Scientist: What kind of surface does this binder cover?

Colleague: It covers a patch of a bacterial monooxygenase where helices, strands and a loop meet. Aromatic and aliphatic side chains lie there among charged ones.

Scientist: The target sequence is: MNNHLFIIARIFPKTEFFAQAKQAILSIVPNTLEEEGCLQFAVHEDGKCLFLYEEWRSQEDLEKHYTMPYIAPIFEAYKEWLKEPVEINKLERLV

The starting minibinder, 84 residues long, is: MGEYRRKVQIVINLAKDFPGSYLVIMMQFEFFIDALKGKVDMEYVKKAEERLKKLKPSKEMIEVLEEVLERLAKILDEKEAANQ

This is the structural model for those sequences.
């Protein structure tokens, strides 16, 4: 019934770069929330990883988000900052 | 299981779930290219990257990406085990 796209993104920084990785994501939140296709963009952390719970109007809208000019610099910085690539899991909403 | 094998599975899953996210997929592939310098045959890596860029988002691109990443991860995990 619900055809919105739900994802959770997990960002796993090296310990010495956790604060920078966090600040980089927080810096793009206003731009991301202004995207027409962004319905939810919630950033959480557990002190080790950052977790982005996201709802998008469609997969096409998420893919457009990845083309935005503020995204590429983050992935470039993440080559140095992260222990592993950003993990993105597609979710099915149950309730 | 090998640490590099787990890391490449993240990129492979992204490509399978979101094939139209070519830019992000290739940026995460470049994550491994930076880690590979001095560890694997860079001529193979260069040729693989050129082939992936020509394919554009497609089922074939995903199949090639999976093949390349799995091969590189196996090489790296084996080299790290041998060098430790």
């Amino acid at each position: 019934m619900n055809n919105h796209l739900f994802i959770i993104a997990r960002i796993f920084p090296k310990t010495e770069f956790f604060a920078q990785a966090k600040q980089a994501i927080l810096s793009i939140v206003p731009n991301t929330l202004e995207e027409e296709g962004c319905l939810q963009f919630a950033v959480h952390e557990d002190g080790k990883c950052l977790f982005l719970y996201e709802e998008w109007r469609s997969q096409e809208d998420l893919e457009k988000h990845y083309t935005m000019p503020y995204i590429a610099p983050i992935f470039e910085a993440y080559k140095e900052w992260l222990k592993e690539p950003v993990e993105i899991n597609k979710l099915e909403r149950l309730v | 299981m090998g640490e590099y094998r787990r890391k490449v599975q993240i990129v492979i899953n992204l490509a399978k779930d979101f094939p139209g996210s070519y830019l992000v997929i290739m940026m995460q592939f470049e994550f491994f290219i930076d880690a590979l310098k001095g560890k694997v045959d860079m001529e193979y890596v260069k040729k693989a990257e050129e082939r992936l860029k020509k394919l554009k988002p497609s089922k074939e691109m995903i199949e090639v990406l999976e093949e390349v990443l799995e091969r590189l991860a196996k090489i790296l995990d084996e080299k790290e085990a041998a060098n430790q």

How should I read the effect of each replacement?

Colleague: Every structure and binding effect here comes from computation, with no measurement behind it. Each step is compared with the current lead, the best design so far.

Scientist: What is the expected outcome of L23P with Q28N?

Colleague: Probably much improved binding, so both are carried forward. In the binder's second helix, Leu23 only grazes target Tyr66 and Thr67, whereas Pro23 rests against Tyr66 and Phe75. Asn28 gives up the glutamine's contact with target Phe75 but keeps its packing on Pro85 and Val86 and its hydrogen bond to the Val86 backbone. Compact side chains may let the helix sit closer, though neither replacement can take the credit alone.

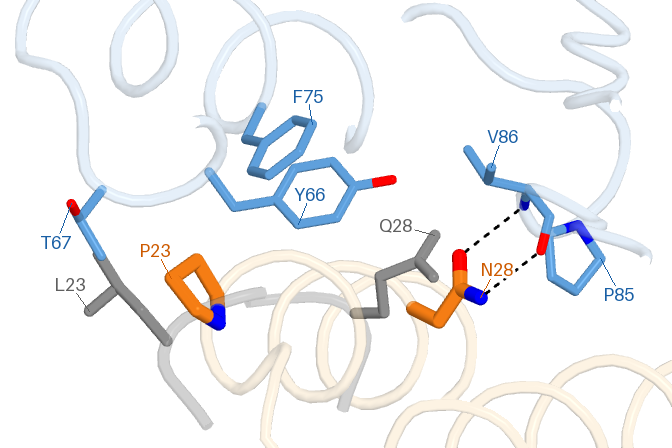
L23P and Q28N, with old side chains gray, new ones orange, and target Tyr66, Thr67, Phe75, Pro85 and Val86 blue. Only one of the repeated predictions is pictured each time, with dashes for its possible hydrogen bonds; the text follows the consensus of the predictions, so the two can differ.

Scientist: Does D17Q with P23L weaken or strengthen the grip?

Colleague: It is predicted to weaken it greatly, so the lead stays. Binder residue 17 still hydrogen bonds to target Lys90, now to its backbone. Leu23 touches target Thr67 in place of Tyr66 and Phe75, and losing that aromatic packing plausibly contributes.

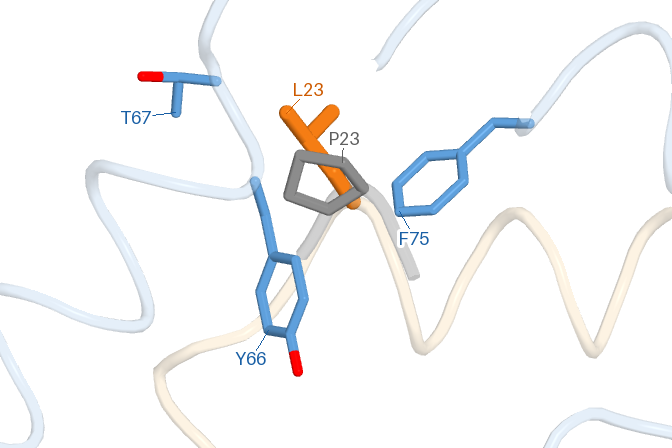
P23L beside target Tyr66, Thr67 and Phe75.

Scientist: Could K7H with E30D give a tighter hold?

Colleague: No, the predicted hold stays similar, and neither is kept. His7, in the binder's first helix, adds target Glu84 to the existing Pro85 contact. Binder Asp30 keeps the glutamate's salt bridge to target Lys79, so either acid seems able to reach.

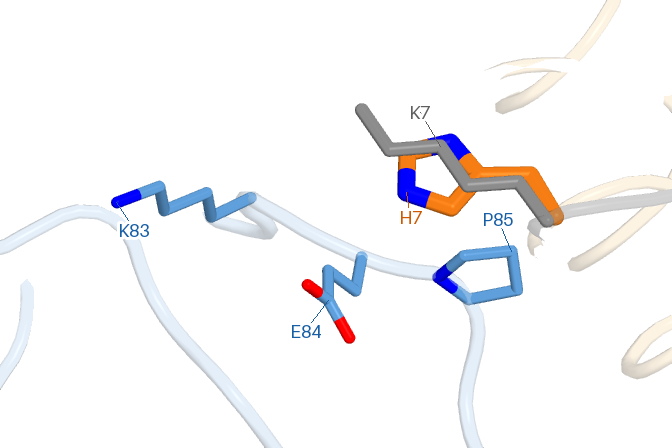
K7H beside target Lys83, Glu84 and Pro85.

Scientist: If the current lead acquires K7N and F31V, which way does binding move?

Colleague: Upward, by the prediction, and this becomes the lead. Binder Asn7 touches target Pro85 as the lysine does. Val31, in the second helix, keeps target Leu82, Glu84 and Pro85 while shedding Lys79 and Lys83. A smaller hydrophobic group may fit this loop more comfortably, but the two replacements' effects cannot be separated.

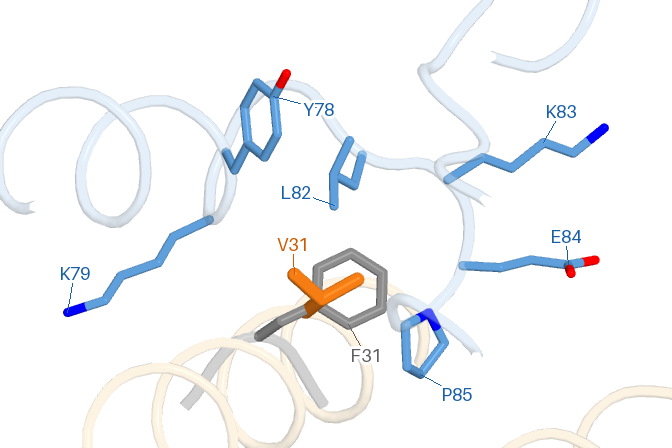
F31V beside target Lys79, Leu82, Lys83, Glu84 and Pro85.

Scientist: Which binds more tightly, the F32L variant or the current lead?

Colleague: The variant is predicted to, and it takes over as lead. Either side chain only brushes target Pro85, so direct contact does not explain the gain. Elsewhere, binder Phe18, Pro23 and Met27 pick up target Leu5, Tyr66 and Leu82 respectively while some other contacts go, which suggests a shift in seating.

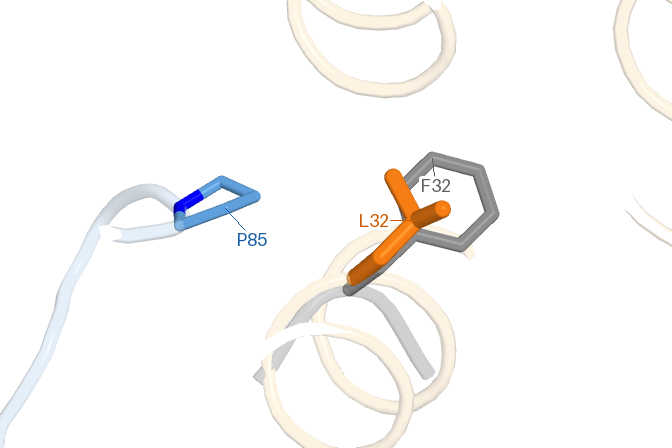
F32L beside target Pro85.

Scientist: What outcome is expected from R6N?

Colleague: Probably unchanged binding, so Arg6 stays in the binder. It forms a salt bridge with target Glu84 but also lies near the positive target Arg10. Asn6 has no steady contact, and removing an attraction and a repulsion together may roughly cancel.

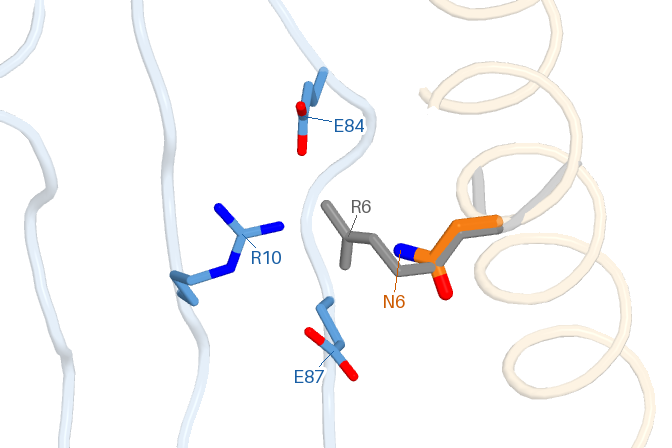
R6N beside target Arg10, Glu84 and Glu87.

Scientist: Does V24N with N28V strengthen or weaken the grip?

Colleague: It weakens the predicted grip sharply, and both are dropped. In the lead, Val24 lies against target Tyr66 and Phe75, and Asn28 hydrogen bonds to the target's Val86 backbone. The variant cannot be placed reliably, so its contacts are unknown. The swap presumably suits neither site, since it offers the rings a polar amide and the backbone a side chain unable to hydrogen bond.

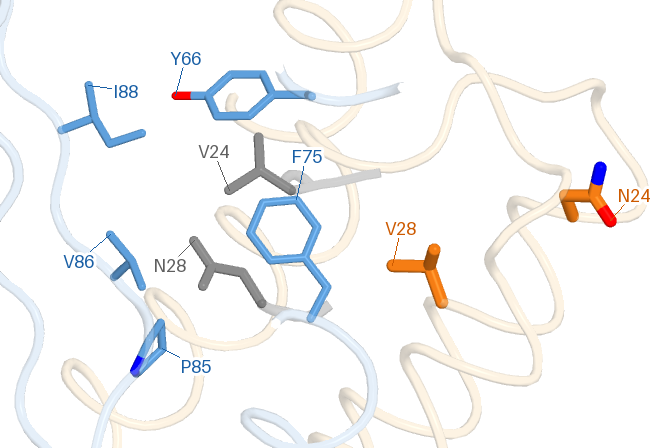
V24N and N28V, laid onto the lead's pose, beside target Tyr66, Phe75, Pro85 and Val86.

Scientist: Could R6H with M27W tighten the hold?

Colleague: No, the modelled hold is far looser, and the lead stands. Binder His6 loses the salt bridge to target Glu84. In the second helix, Trp27 keeps the methionine's target partners Phe75, Tyr78 and Leu82, adding Lys79, Val86 and a hydrogen bond to the Phe75 backbone. Since losing Arg6 is tolerated in R6N, the bulky indole is the likelier problem, despite its extra contacts.

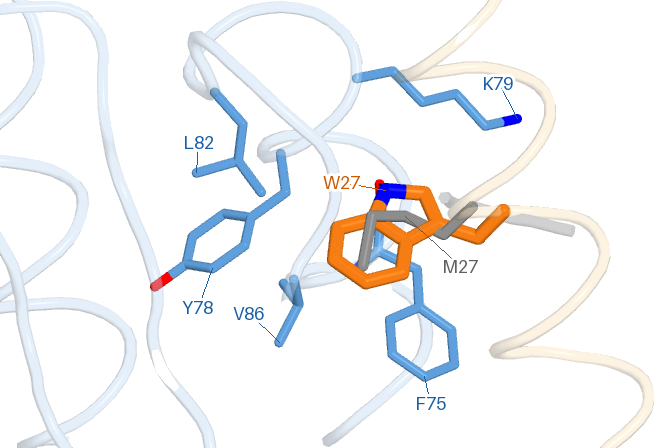
M27W among target Phe75, Tyr78, Lys79, Leu82 and Val86.

Scientist: Suppose the lead takes on S21R. Where does binding go?

Colleague: Steeply downward in the prediction, so the serine stays. Ser21, in the loop between the binder's first two helices, touches target Tyr66. Arg21 also reaches target Leu62, but binder Asp17 loses its backbone hydrogen bonds to target Gln59 and Lys90, and binder Phe18 loses target Leu5. A long, charged side chain in this largely nonpolar spot seems to displace its neighbours.

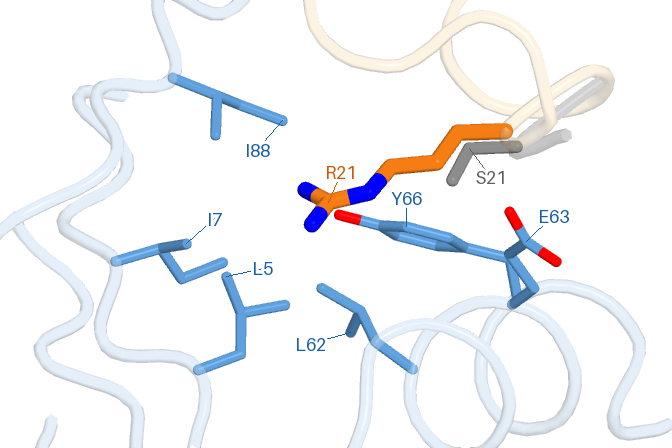
S21R near target Leu5, Leu62, Glu63 and Tyr66.

Scientist: Between the L32R variant and the current lead, which binds more tightly?

Colleague: The lead, by a wide predicted margin. Binder Leu32 hardly meets target Pro85, yet with arginine no dependable binding arrangement emerges. The contacts do not explain this. Perhaps the position supports the binder's own packing, where a charge would be costly.

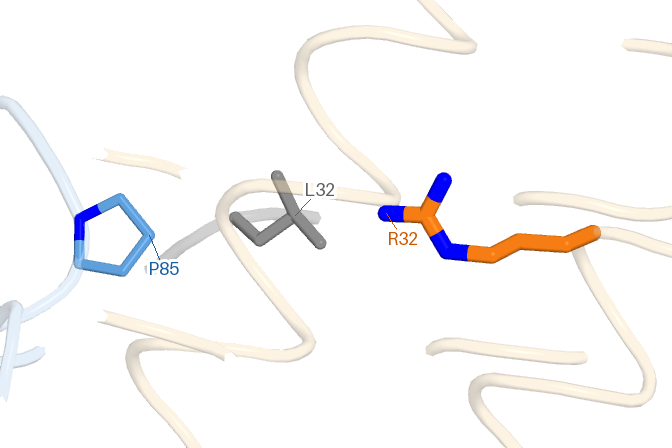
L32R, laid onto the lead's pose, beside target Pro85.

Scientist: What should I expect from N7K with I10R?

Colleague: Binding is expected to be unchanged, and neither is adopted. Binder residue 7 keeps target Glu84 and Pro85. Binder Ile10 touches only target Glu87, while the arginine also reaches Phe12, Pro85 and Val86, pairs with Glu84 and hydrogen bonds to the Pro85 backbone. However, binder Arg6 loses its own bridge to Glu84 and Phe18 loses some packing, so the gains may be offset.

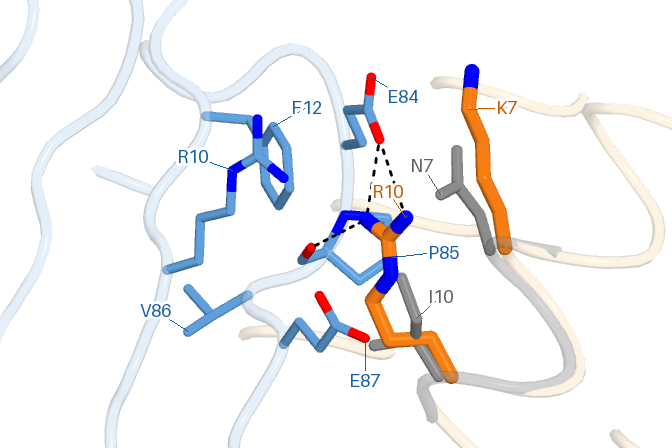
N7K and I10R near target Phe12, Glu84, Pro85, Val86 and Glu87.

Scientist: Is the grip weaker or stronger with V31I and M42E?

Colleague: Neither, the computed grip is essentially unchanged, and the lead stays. Binder Ile31 meets target Lys79, Leu82, Glu84 and Pro85, just as the valine does in this lead, so there seems to be room for the extra carbon. Residue 42, in the binder's third helix, has no steady target contact in either form.

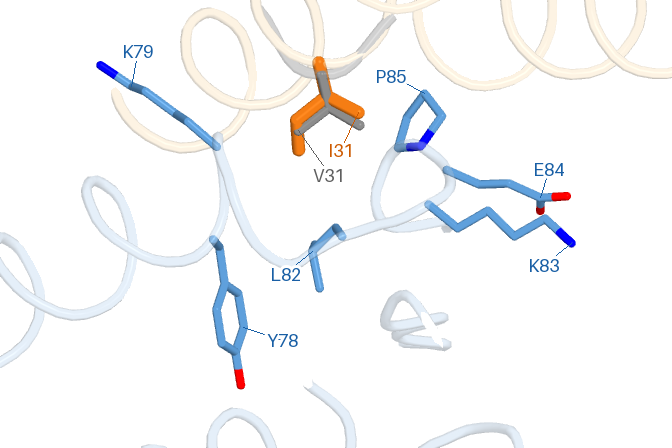
V31I beside target Lys79, Leu82, Glu84 and Pro85.

Scientist: Might M27I with D34I hold the target more tightly?

Colleague: No, a looser hold is predicted, so both are set aside. Binder Ile27 keeps target Phe75 and Tyr78 but trades Leu82 for Lys79. Binder Asp34 skims target Lys14, whereas Ile34 leans on Lys79. Branched isoleucine may follow this surface less well than flexible methionine, though D34I could also be responsible.

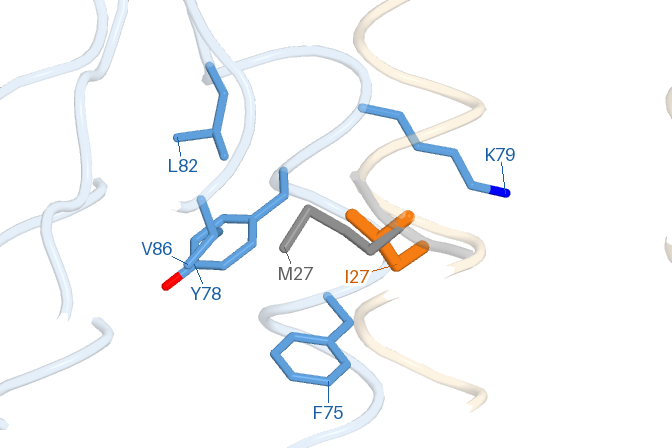
M27I among target Phe75, Tyr78, Lys79 and Leu82.

Scientist: If the lead acquires D17Q and N28Q, which way does binding move?

Colleague: Far downward, as modelled, and neither is kept. Binder residue 17 retains its backbone hydrogen bond to target Gln59 but loses the one to Lys90. Gln28 makes the same contacts as the asparagine, while binder Met27 loses target Leu82. Reaching the same backbone with a longer side chain may nudge the helix outward.

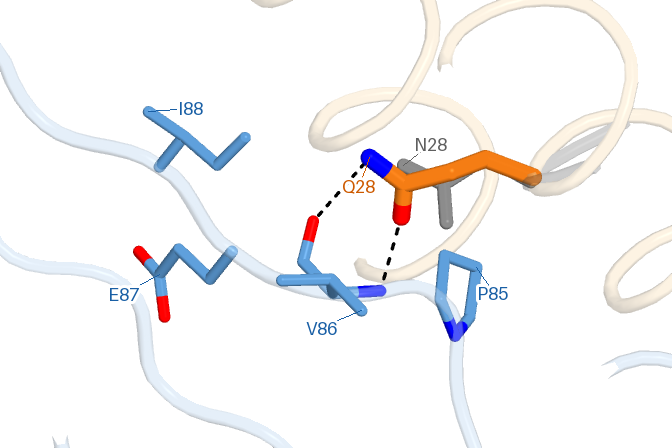
N28Q beside target Pro85, Val86, Glu87 and Ile88.

Scientist: Compare the variant carrying I10K and N28Q with the current lead. Which binds more tightly?

Colleague: The lead is predicted to, by a long way. Binder Lys10 keeps target Glu87 and adds a salt bridge to Glu84 and a hydrogen bond to the Pro85 backbone. Gln28 again preserves its position's contacts, but binder Asn7 and Phe18 lose some packing. The replacement shared with the previous step makes glutamine the suspect, without proving it.

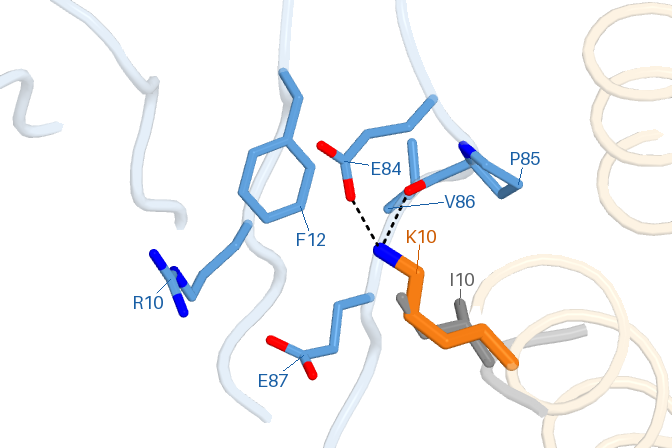
I10K near target Glu84, Pro85 and Glu87.

Scientist: What is the expected outcome of S21N with P23L?

Colleague: Probably diminished binding, so the lead remains. Binder Asn21 keeps target Tyr66 and adds Glu63. Leu23 keeps target Phe75 but exchanges Tyr66 for Thr67. As in the earlier P23L variant, leucine seems a poorer partner for the tyrosine ring than proline.

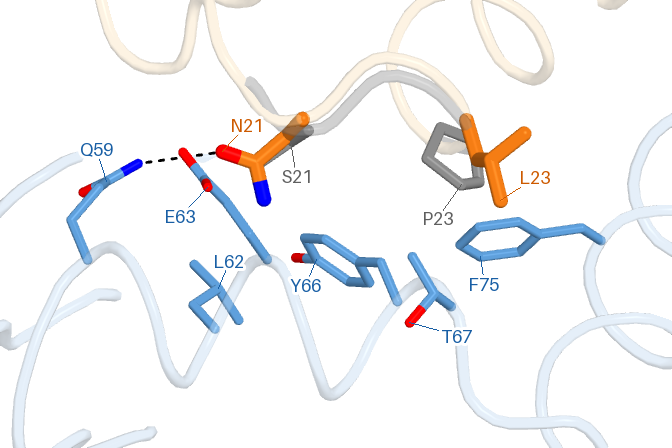
S21N and P23L beside target Glu63, Tyr66, Thr67 and Phe75.

Scientist: Does I10N with P23W weaken or strengthen the grip?

Colleague: It weakens the computed grip severely, and both are discarded. Binder Asn10 scarcely reaches target Glu87, where the isoleucine rests, and Trp23 keeps target Phe75 but loses Tyr66. Packing thins on both binder helices, and either loss could matter.

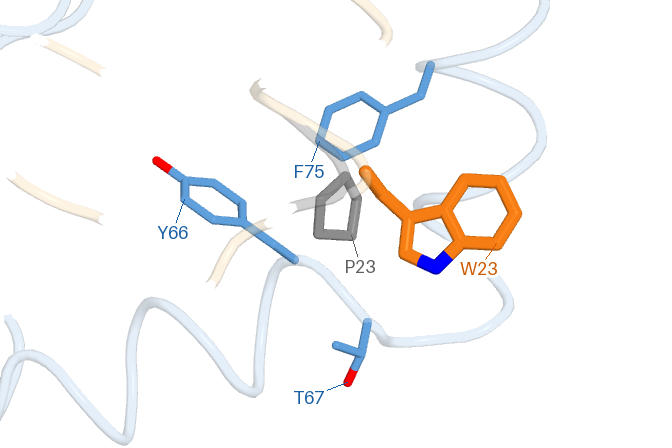
P23W beside target Tyr66, Thr67 and Phe75.

Scientist: Could L14I with N28Q give a tighter hold?

Colleague: No, the predicted hold is looser, so the lead is unchanged. Ile14, in the binder's first helix, meets target Ile88 as the leucine does, and Gln28 keeps its hydrogen bond to target Val86. The losses lie elsewhere: binder Phe18 leaves target Leu5 and Gln59, and binder Met27 leaves target Leu82. This again fits a cost for extra length at position 28, although L14I may contribute.

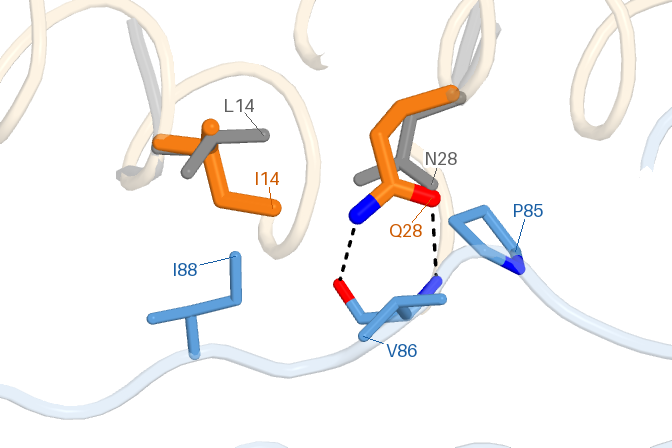
L14I and N28Q beside target Pro85, Val86 and Ile88.

Scientist: With F18L and G20N added to the lead, where does binding move?

Colleague: Probably nowhere, as the prediction stays flat, and neither is kept. In the binder's loop, Leu18 retains target Gln59 and Lys90 but loses the phenyl ring's contacts with Leu5, Ile7, Leu62 and Ile88. Asn20 settles against target Glu63, which the glycine only grazes. That may compensate, or the ring may matter less than its contacts suggest.

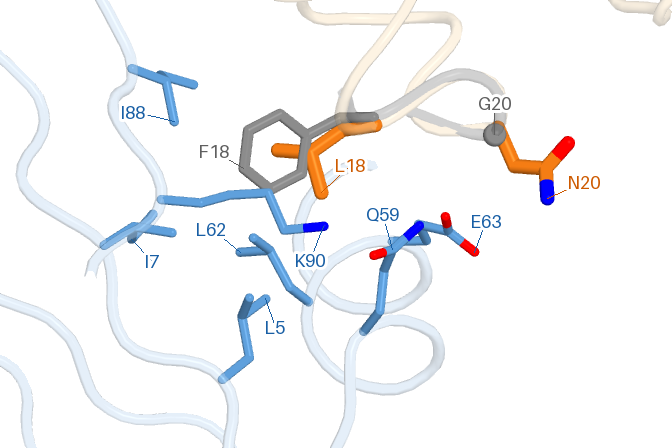
F18L and G20N near target Leu5, Ile7, Gln59, Leu62, Glu63, Ile88 and Lys90.

Scientist: Which design comes out best overall?

Colleague: The one carrying K7N, L23P, Q28N, F31V and F32L. It is predicted to bind far better than the start, and its interface is modelled with confidence.

Its sequence is: MGEYRRNVQIVINLAKDFPGSYPVIMMNFEVLIDALKGKVDMEYVKKAEERLKKLKPSKEMIEVLEEVLERLAKILDEKEAANQ

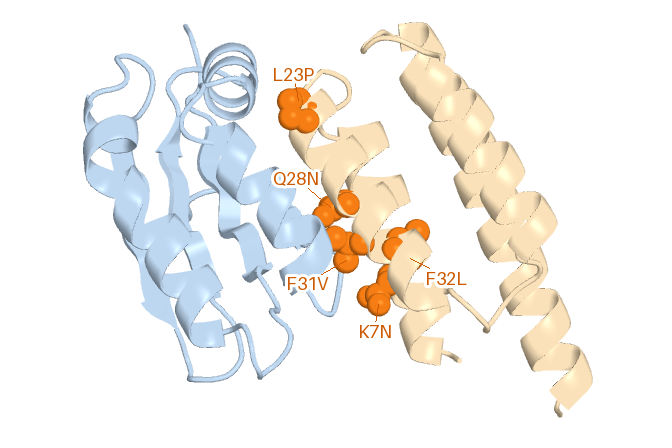
The whole final complex, with the target pale blue, the binder pale orange, and side chains that differ from the start as orange spheres.

Scientist: What does this target want from a binder?

Colleague: The predictions favor modestly sized nonpolar side chains along the binder's second helix: Pro23 and Val24 against target Tyr66 and Phe75, Met27 against target Phe75, Tyr78 and Leu82, and valine or isoleucine at 31 against the target loop around Pro85. Among them, they favor a short amide, Asn28, for the hydrogen bond to the target's Val86 backbone. Leucine is preferred at binder position 32, despite little direct contact.

Binder Leu14 and Phe18 cover target Ile88 and its surroundings, while the backbone of binder Asp17 hydrogen bonds to target Gln59 and Lys90. Binder positions 6, 7 and 30 look more forgiving, and extra salt bridges bring no dependable gain.

The predictions argue against arginine at binder positions 21 and 32. Less directly, because these replacements come in pairs, they disfavor leucine or tryptophan at 23, asparagine at 24, tryptophan or isoleucine at 27, glutamine at 17 or 28, and valine at 28. Overall, they favor side chains that fit the available space over larger ones that simply touch more of the target.